Mutating a minibinder against a Clostridium phage protein

The target is a phage protein from Clostridium, possibly a single domain of it.

Target sequence: MKQAVIALLTITINRYSEIDAHILSQKDVINDLTNILDYIEDFKEKSIEQSITSNALEIMRLKKYIKELEDENKRLKEGRIYV

Starting binder sequence: SRLERFRRYRKVIEYKFDRIIERLKELGDEDLDEIIEQVETLKEAQEKIQDEREEAIEEEEEQ

A model of the two together, with the target as the first chain:
């Protein structure tokens, strides 16, 4: 979600705008930028993962519904043997 | 040397900023234009800090 990327960048920008930004080592800055870049790249993969998760939940719901129909079908068979 | 290592890490910082800006622009979302500009401003602010630190290290190694 792009709003999460904007939020992460906004938080980082605000932290670096404070006077305490001068105490950050080069390694601290590199780590922060690497985390941001990884998050942006993971955003593309997470969009695919979110689709997979949503499909998995829908499959679970459909399996429950199929089972309900199968149980109803069994009851109808037991009651409607002759026609 | 210390100065050589500092300059290498400085180049990494510049690369990471440039990569972030590039990736945001590739998304092609106009809603990101403002945050992209803010990241570019942050990059400039960080380069100023790195200039100051590098100058201090140069003075130490010239002593």
């Amino acid at each position: 979600m792009k709003q999460a990327v904007i939020a992460l960048l906004t938080i980082t920008i605000n932290r670096y705008s404070e006077i305490d930004a001068h105490i950050l080592s080069q390694k601290d800055v590199i780590n922060d930028l690497t985390n941001i870049l990884d998050y942006i790249e993971d955003f593309k993969e997470k969009s695919i993962e979110q689709s997979i998760t949503s499909n998995a939940l829908e499959i679970m719901r459909l399996k429950k519904y199929i089972k309900e129909l199968e149980d109803e079908n069994k009851r109808l068979k037991e009651g409607r043997i002759y026609v | 040397s210390r100065l050589e290592r500092f300059r290498r890490y400085r180049k990494v910082i510049e690369y990471k900023f440039d990569r972030i800006i590039e990736r945001l622009k590739e998304l092609g979302d106009e809603d990101l234009d403002e945050i992209i500009e803010q990241v570019e401003t942050l990059k400039e602010a960080q380069e100023k800090i790195q200039d100051e630190r590098e100058e201090a290290i140069e003075e130490e190694e010239e002593q």

All structures here are computed, and every effect on binding is a prediction drawn from them, not a measurement.

Design 1 mutates the binder from F to K at position 17 and R to M at position 19 in the first helix, and E to A at position 52 in the second. It ranks worse than the starting binder, which remains the baseline. Originally, F17 lies against target L33, R19 meets target L37 and forms a salt bridge with E41, and E52 grazes target H22. The mutant cannot be placed reliably, so its contacts are unknown. A charge beside hydrophobic L33 is a plausible cost, but the mutations are not separated.

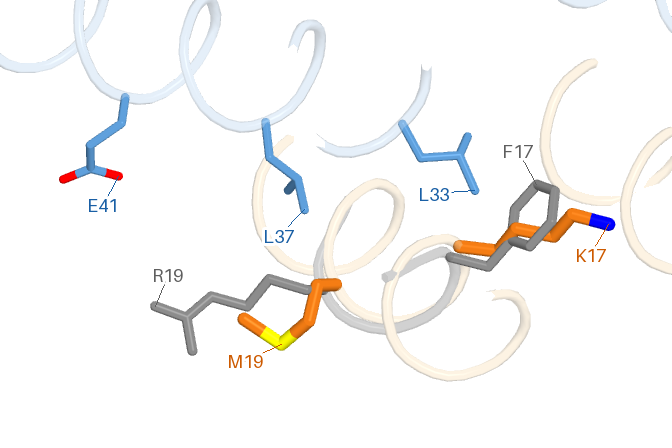
F to K at position 17 and R to M at position 19, with old side chains gray, new ones orange, and target L33, L37 and E41 blue. Here and below, any dashes link polar atoms that lie close in one sampled model; the discussion ignores those that don't recur across predictions.

Design 2 changes Y to N at position 9, in the first helix, and predicted affinity holds about level. The tyrosine rests against target Q26, K27 and I30. Asparagine gives up K27 but keeps the others and hydrogen bonds to Q26, perhaps offsetting the loss of the ring. The baseline stays.

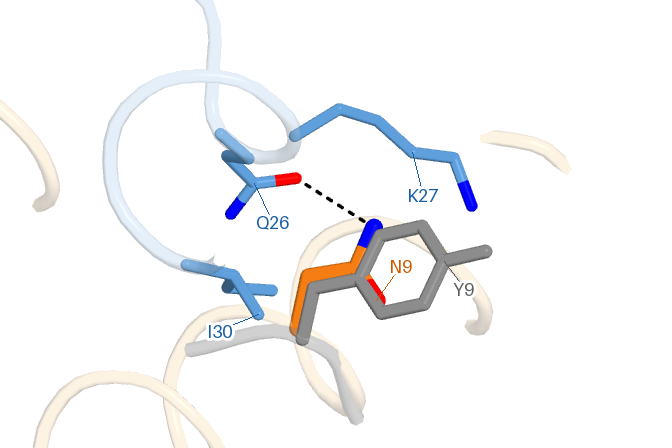
Y to N at position 9, with target Q26, K27 and I30.

Design 3, L to Q at position 27 near the end of the first helix, ranks about the same and is not kept. Leucine leans on target K44, whereas glutamine only brushes target F43 and K44. Close contact here seems to contribute little in this baseline.

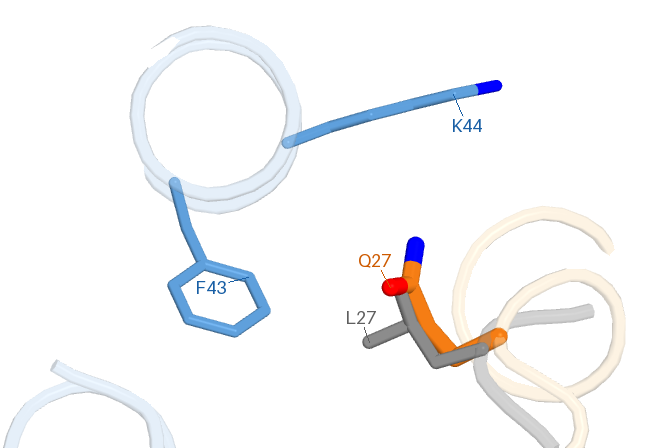
L to Q at position 27, beside target F43 and K44.

Design 4 makes E to L at position 52, in the second helix. Predicted binding is essentially unchanged, and the baseline stands. The glutamate has only a glancing contact with target H22, and leucine finds no lasting partner, so the added hydrophobic surface apparently goes unused.

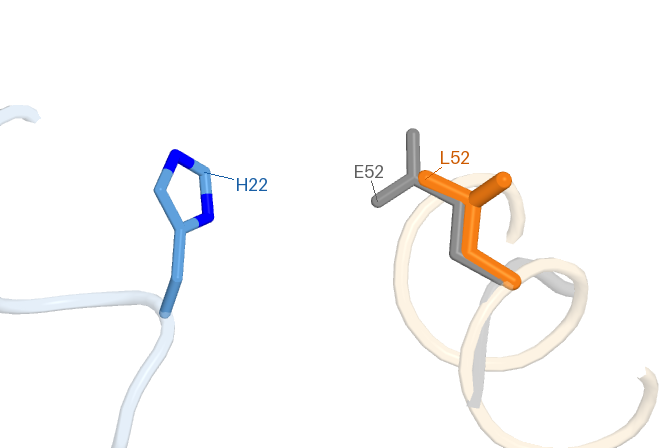
E to L at position 52, with target H22.

Design 5 combines V to I at position 12 in the first helix with I to L at position 49 and R to I at position 53 in the second. Predicted affinity falls, and the set is dropped. Position 12 still touches target I30. However, I49's contact with target H22 and R53's hydrogen bonds to the backbone of target H22 and L24 disappear, and neither replacement settles against the target. The binder also shifts, possibly because this end has lost its hold.

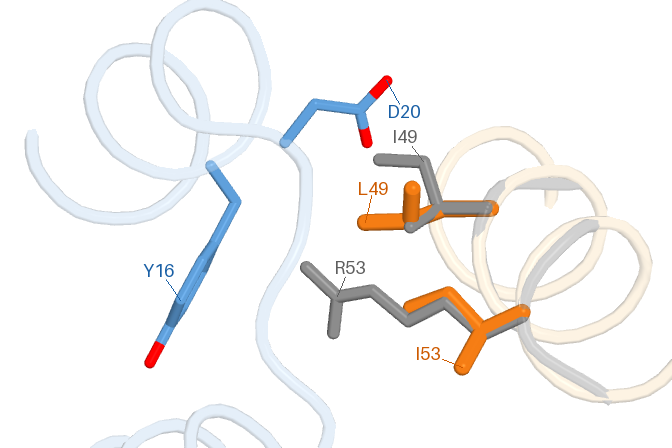
R to I at position 53 and I to L at position 49, with the old binder overlaid on the new pose and target Y16 and D20 shown.

In design 6, E to Q at position 26 in the first helix leaves the ranking about where it was. Glutamate just reaches target K44, and glutamine has no persistent contact, suggesting that this charge matters little here. The baseline keeps E26.

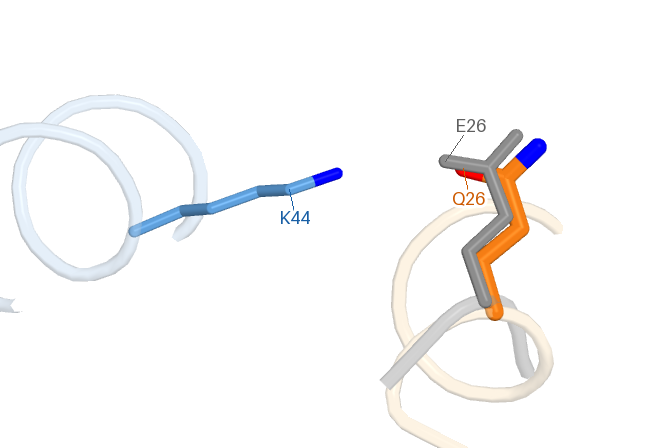
E to Q at position 26, near target K44.

Design 7 changes L to F at position 42, in the second helix, and predicted affinity rises. Both side chains sit against target I13 and Y16. With the partners unchanged, the likely explanation is fit: a larger, flat ring can cover more of a patch formed by an isoleucine and a tyrosine. This design becomes the baseline, and F42 carries forward.

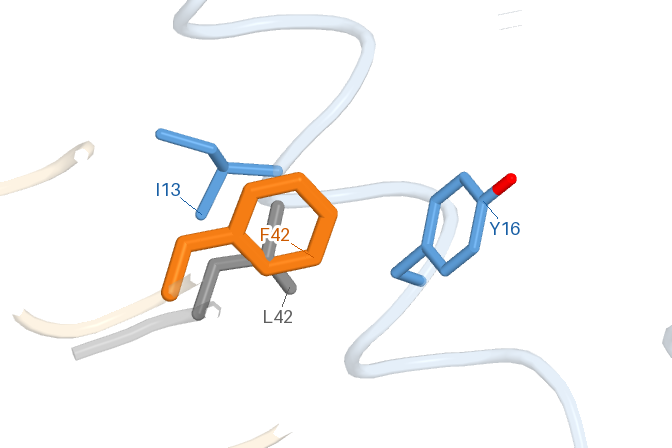
L to F at position 42, with target I13 and Y16.

Design 8 brings Y to L at position 9 and R to S at position 10 in the first helix, plus D to V at position 31 early in the second. Predicted binding is weaker, so none is retained. L9 keeps target Q26 and I30 but loses K27, while S10 turns a faint contact with target Q26 into a hydrogen bond. V31 gives up the aspartate's salt bridge to target K2 and only skims I6. Elsewhere, binder I35 gains target I6 and binder R53 settles against target H22, but binder R19 loses its salt bridge to target E41. The lost charge pairs may outweigh the gains.

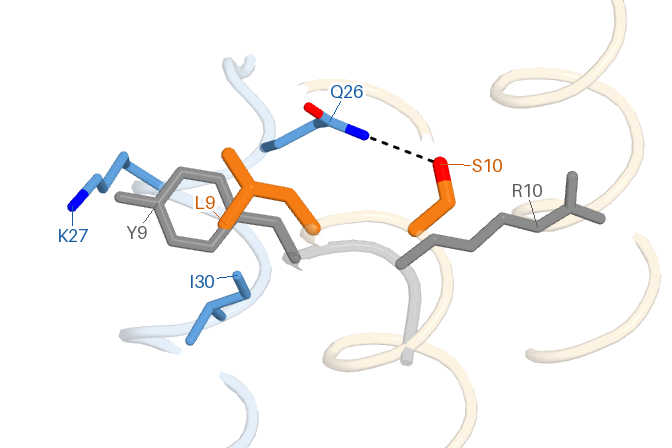
Y to L at position 9 and R to S at position 10, with target Q26, K27 and I30.

Design 9 carries Y to L at position 9, K to T at position 16 and Q to T at position 50. It ranks far worse and is discarded. L9 again loses target K27, and position 16, in the first helix, still touches target L33. In the second helix, Q50's hydrogen bond to target Q26 vanishes, probably because threonine is too short to reach. That bond is a candidate cause, though no mutation here is tested alone.

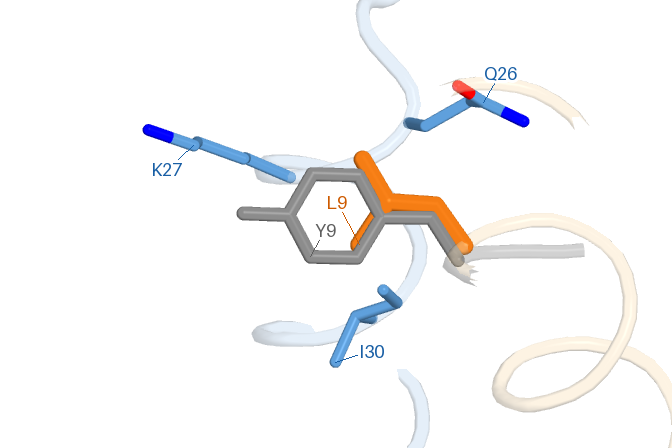
Y to L at position 9, beside target Q26, K27 and I30.

Design 10 makes R to I at position 53 by itself, which is expected to reduce affinity. In this baseline, arginine hydrogen bonds to the backbone of target A21 and L24. Isoleucine's side chain cannot donate such bonds and rests on target H22 instead. A new hydrogen bond from binder E52 to H22 apparently does not compensate, and the baseline keeps R53.

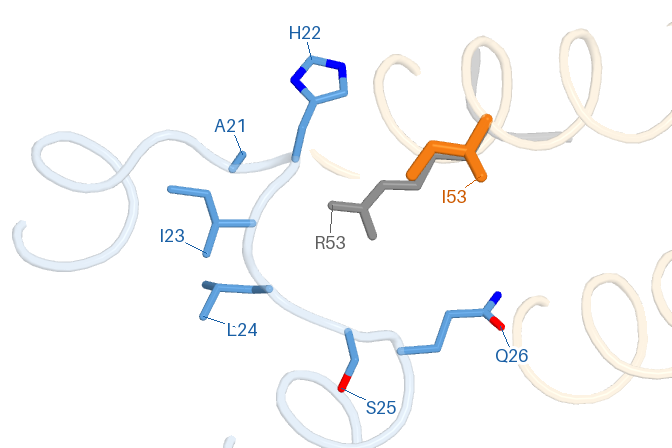
R to I at position 53, with the target stretch from A21 to Q26.

Design 11 repeats Y to N at position 9, now alongside F42, with no appreciable change in predicted affinity. Contact with target K27 is again traded for a hydrogen bond to target Q26, while I30 stays in reach. The exchange looks even and is not adopted.

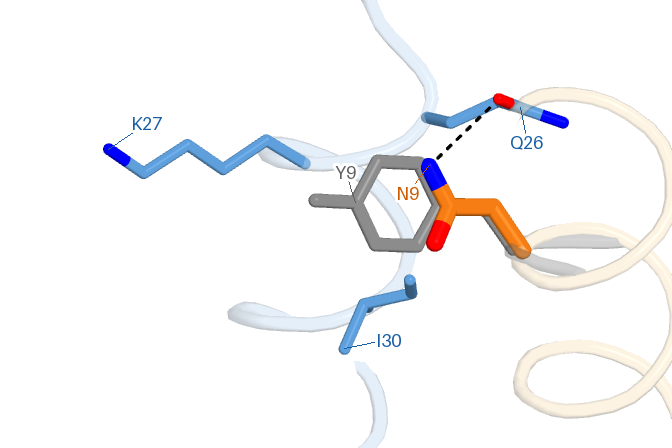
Y to N at position 9, near target Q26, K27 and I30.

Design 12 alters the second helix with L to F at position 32, A to H at position 45 and Q to I at position 46. Predicted binding is stronger. Where L32 meets only target I6, F32 reaches K2, V5, I6 and F43, spanning helical segments of the target. H45 lightly touches target Y16, where alanine had no stable contact. I46 loosens the glutamine's contact with Y16 and grazes target L24, which binder I49 now also meets. The ring at position 32 looks like the main contributor, but it is not isolated. All three mutations enter the baseline.

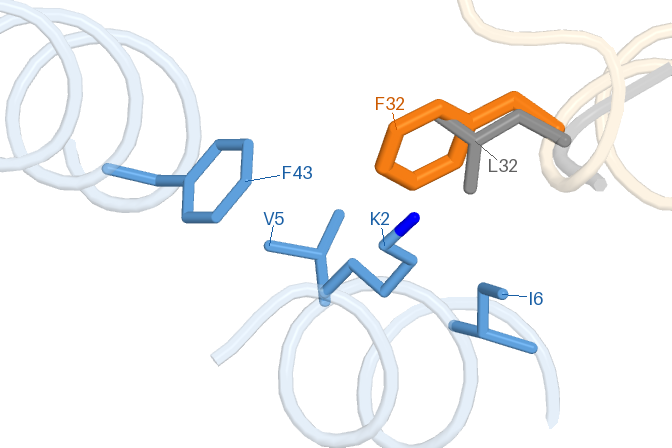
L to F at position 32, with target K2, V5, I6 and F43.

Design 13 applies Y to N at position 9 to this new baseline, and it ranks worse. The local exchange is familiar, with target K27 lost and a hydrogen bond to target Q26 gained, so it does not explain the different outcome. Farther away, binder I49 loses target L24, which may reflect a small change in seating. The baseline retains Y9.

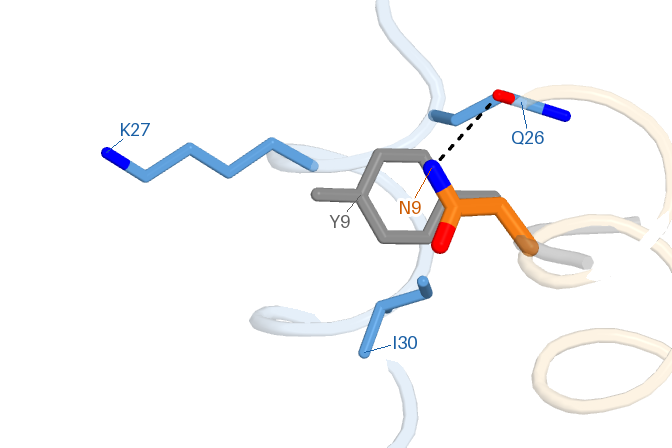
Y to N at position 9, shown against target Q26, K27 and I30.

Design 14 introduces I to L at position 13 in the first helix, with F to E at position 32 and Q to R at position 38 in the second. Predicted affinity falls sharply, and the baseline holds. L13 keeps target V29 and I30 but loses Q26. E32 retains only target K2, leaving the hydrophobic V5, I6 and F43, which a carboxylate should suit poorly. R38 firms up a faint contact with target I13 and hydrogen bonds to N14. Binder I20, R23 and I35 gain contacts, but binder L24 loses target I40 and binder L27 loses target F43 and K44. Removing the ring may unsettle this whole end, although the other mutations could contribute.

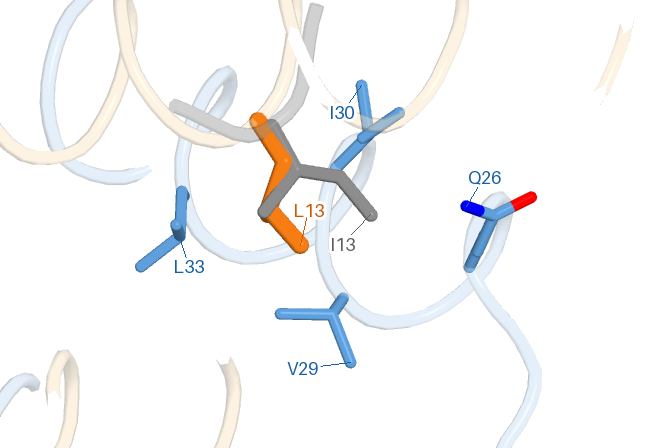
I to L at position 13, with target Q26, V29, I30 and L33.

Design 15, R to Y at position 19 in the first helix, ranks about level and is not carried forward. Either side chain lies along target L37, and the arginine has no salt bridge to lose in this baseline. Binder K16 gains target I30 and a hydrogen bond to T34, and binder I46 closes on target Y16, without evident benefit.

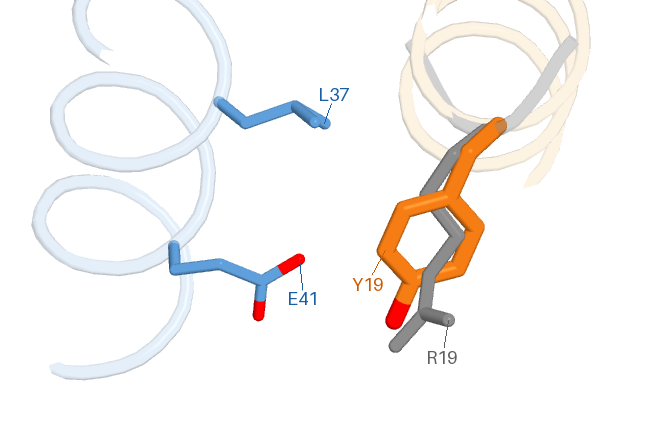
R to Y at position 19, beside target L37 and E41.

Design 16 joins Y to N at position 9, F to E at position 32 and Q to H at position 50. Predicted binding is much weaker, and the set is rejected. N9 makes its usual hydrogen bond to target Q26, while H50 touches Q26 without the glutamine's bond. E32 forms a salt bridge with target K2 but abandons V5, I6 and F43. Binder K16 and R23 gain target T34 and I40, respectively, while binder L24 loses I40 and binder I49 loses target L24. Both designs containing E32 fall steeply, suggesting that a charge cannot replace the ring.

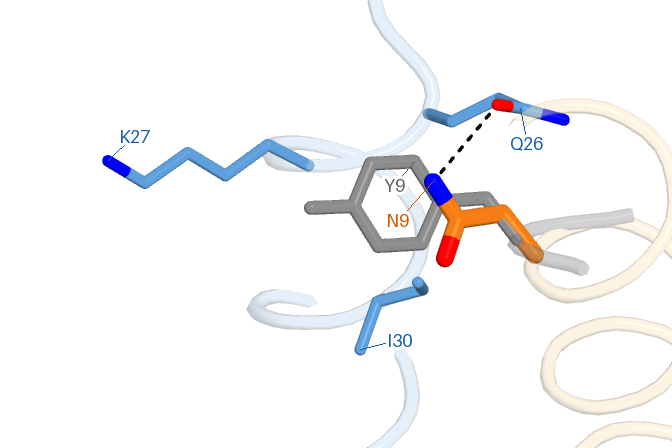
Y to N at position 9, alongside target Q26, K27 and I30.

Design 17 combines Y to N at position 9, R to I at position 23, I to L at position 49 and R to I at position 53. Together they are expected to enhance affinity, and all are kept. In the first helix, R23 forms a salt bridge with target E41 but sits near the like charge of target K44. I23 fits against target I40, E41 and K44, plausibly relieving that repulsion. L49 adds target D20 to its contacts with A21 and L24, and I53 exchanges a backbone hydrogen bond to target L24 for nonpolar contact with A21 and L24. N9 again bonds to target Q26 and gives up K27. Binder K16 bonds to target T34, and binder I20 takes over target I40 from binder L24. Only the mutation at position 23 is new, but the others now sit in different surroundings, so the gain belongs to the combination.

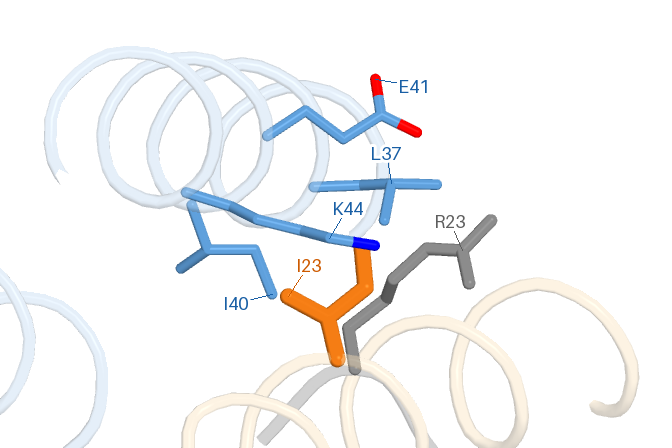
R to I at position 23, with target L37, I40, E41 and K44.

Design 17 is the best overall and ranks far better than the start. It carries N9, I23, F32, F42, H45, I46, L49 and I53.

Final binder sequence: SRLERFRRNRKVIEYKFDRIIEILKELGDEDFDEIIEQVETFKEHIEKLQDEIEEAIEEEEEQ

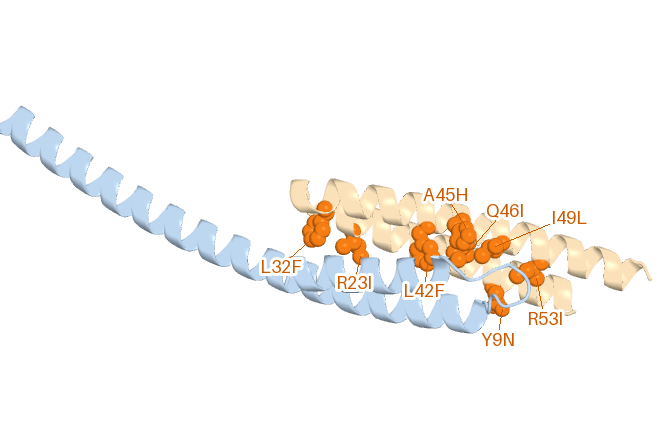
The final complex, with the target pale blue, the binder pale orange and side chains that differ from the start as orange spheres.

Against this target, the predictions favor a long hydrophobic face across both binder helices. Binder V12, I13, F17, I20 and I23 follow the target helix through V29, I30, L33, L37 and I40, while binder L24, I35 and V39 gather at target L9. Phenylalanine is favored at position 42, against target I13 and Y16, and probably at position 32, against target V5, I6 and F43. Polar partners accompany this face: binder Q50 and N9 at target Q26, binder K16 at target T34, and acidic binder D29 and D31 at target K2.

Some choices depend on context. N9 brings no predicted gain alone, and nonpolar L49 and I53 on the target loop are favored only in the final combination. Positions 19, 26, 27 and 52 tolerate the single mutations tried. The combined mutations suggest, less firmly, avoiding charge at positions 17 and 32, positive charge at position 23 beside target K44, and replacements that remove the salt bridge at position 31 or the hydrogen bond at position 50.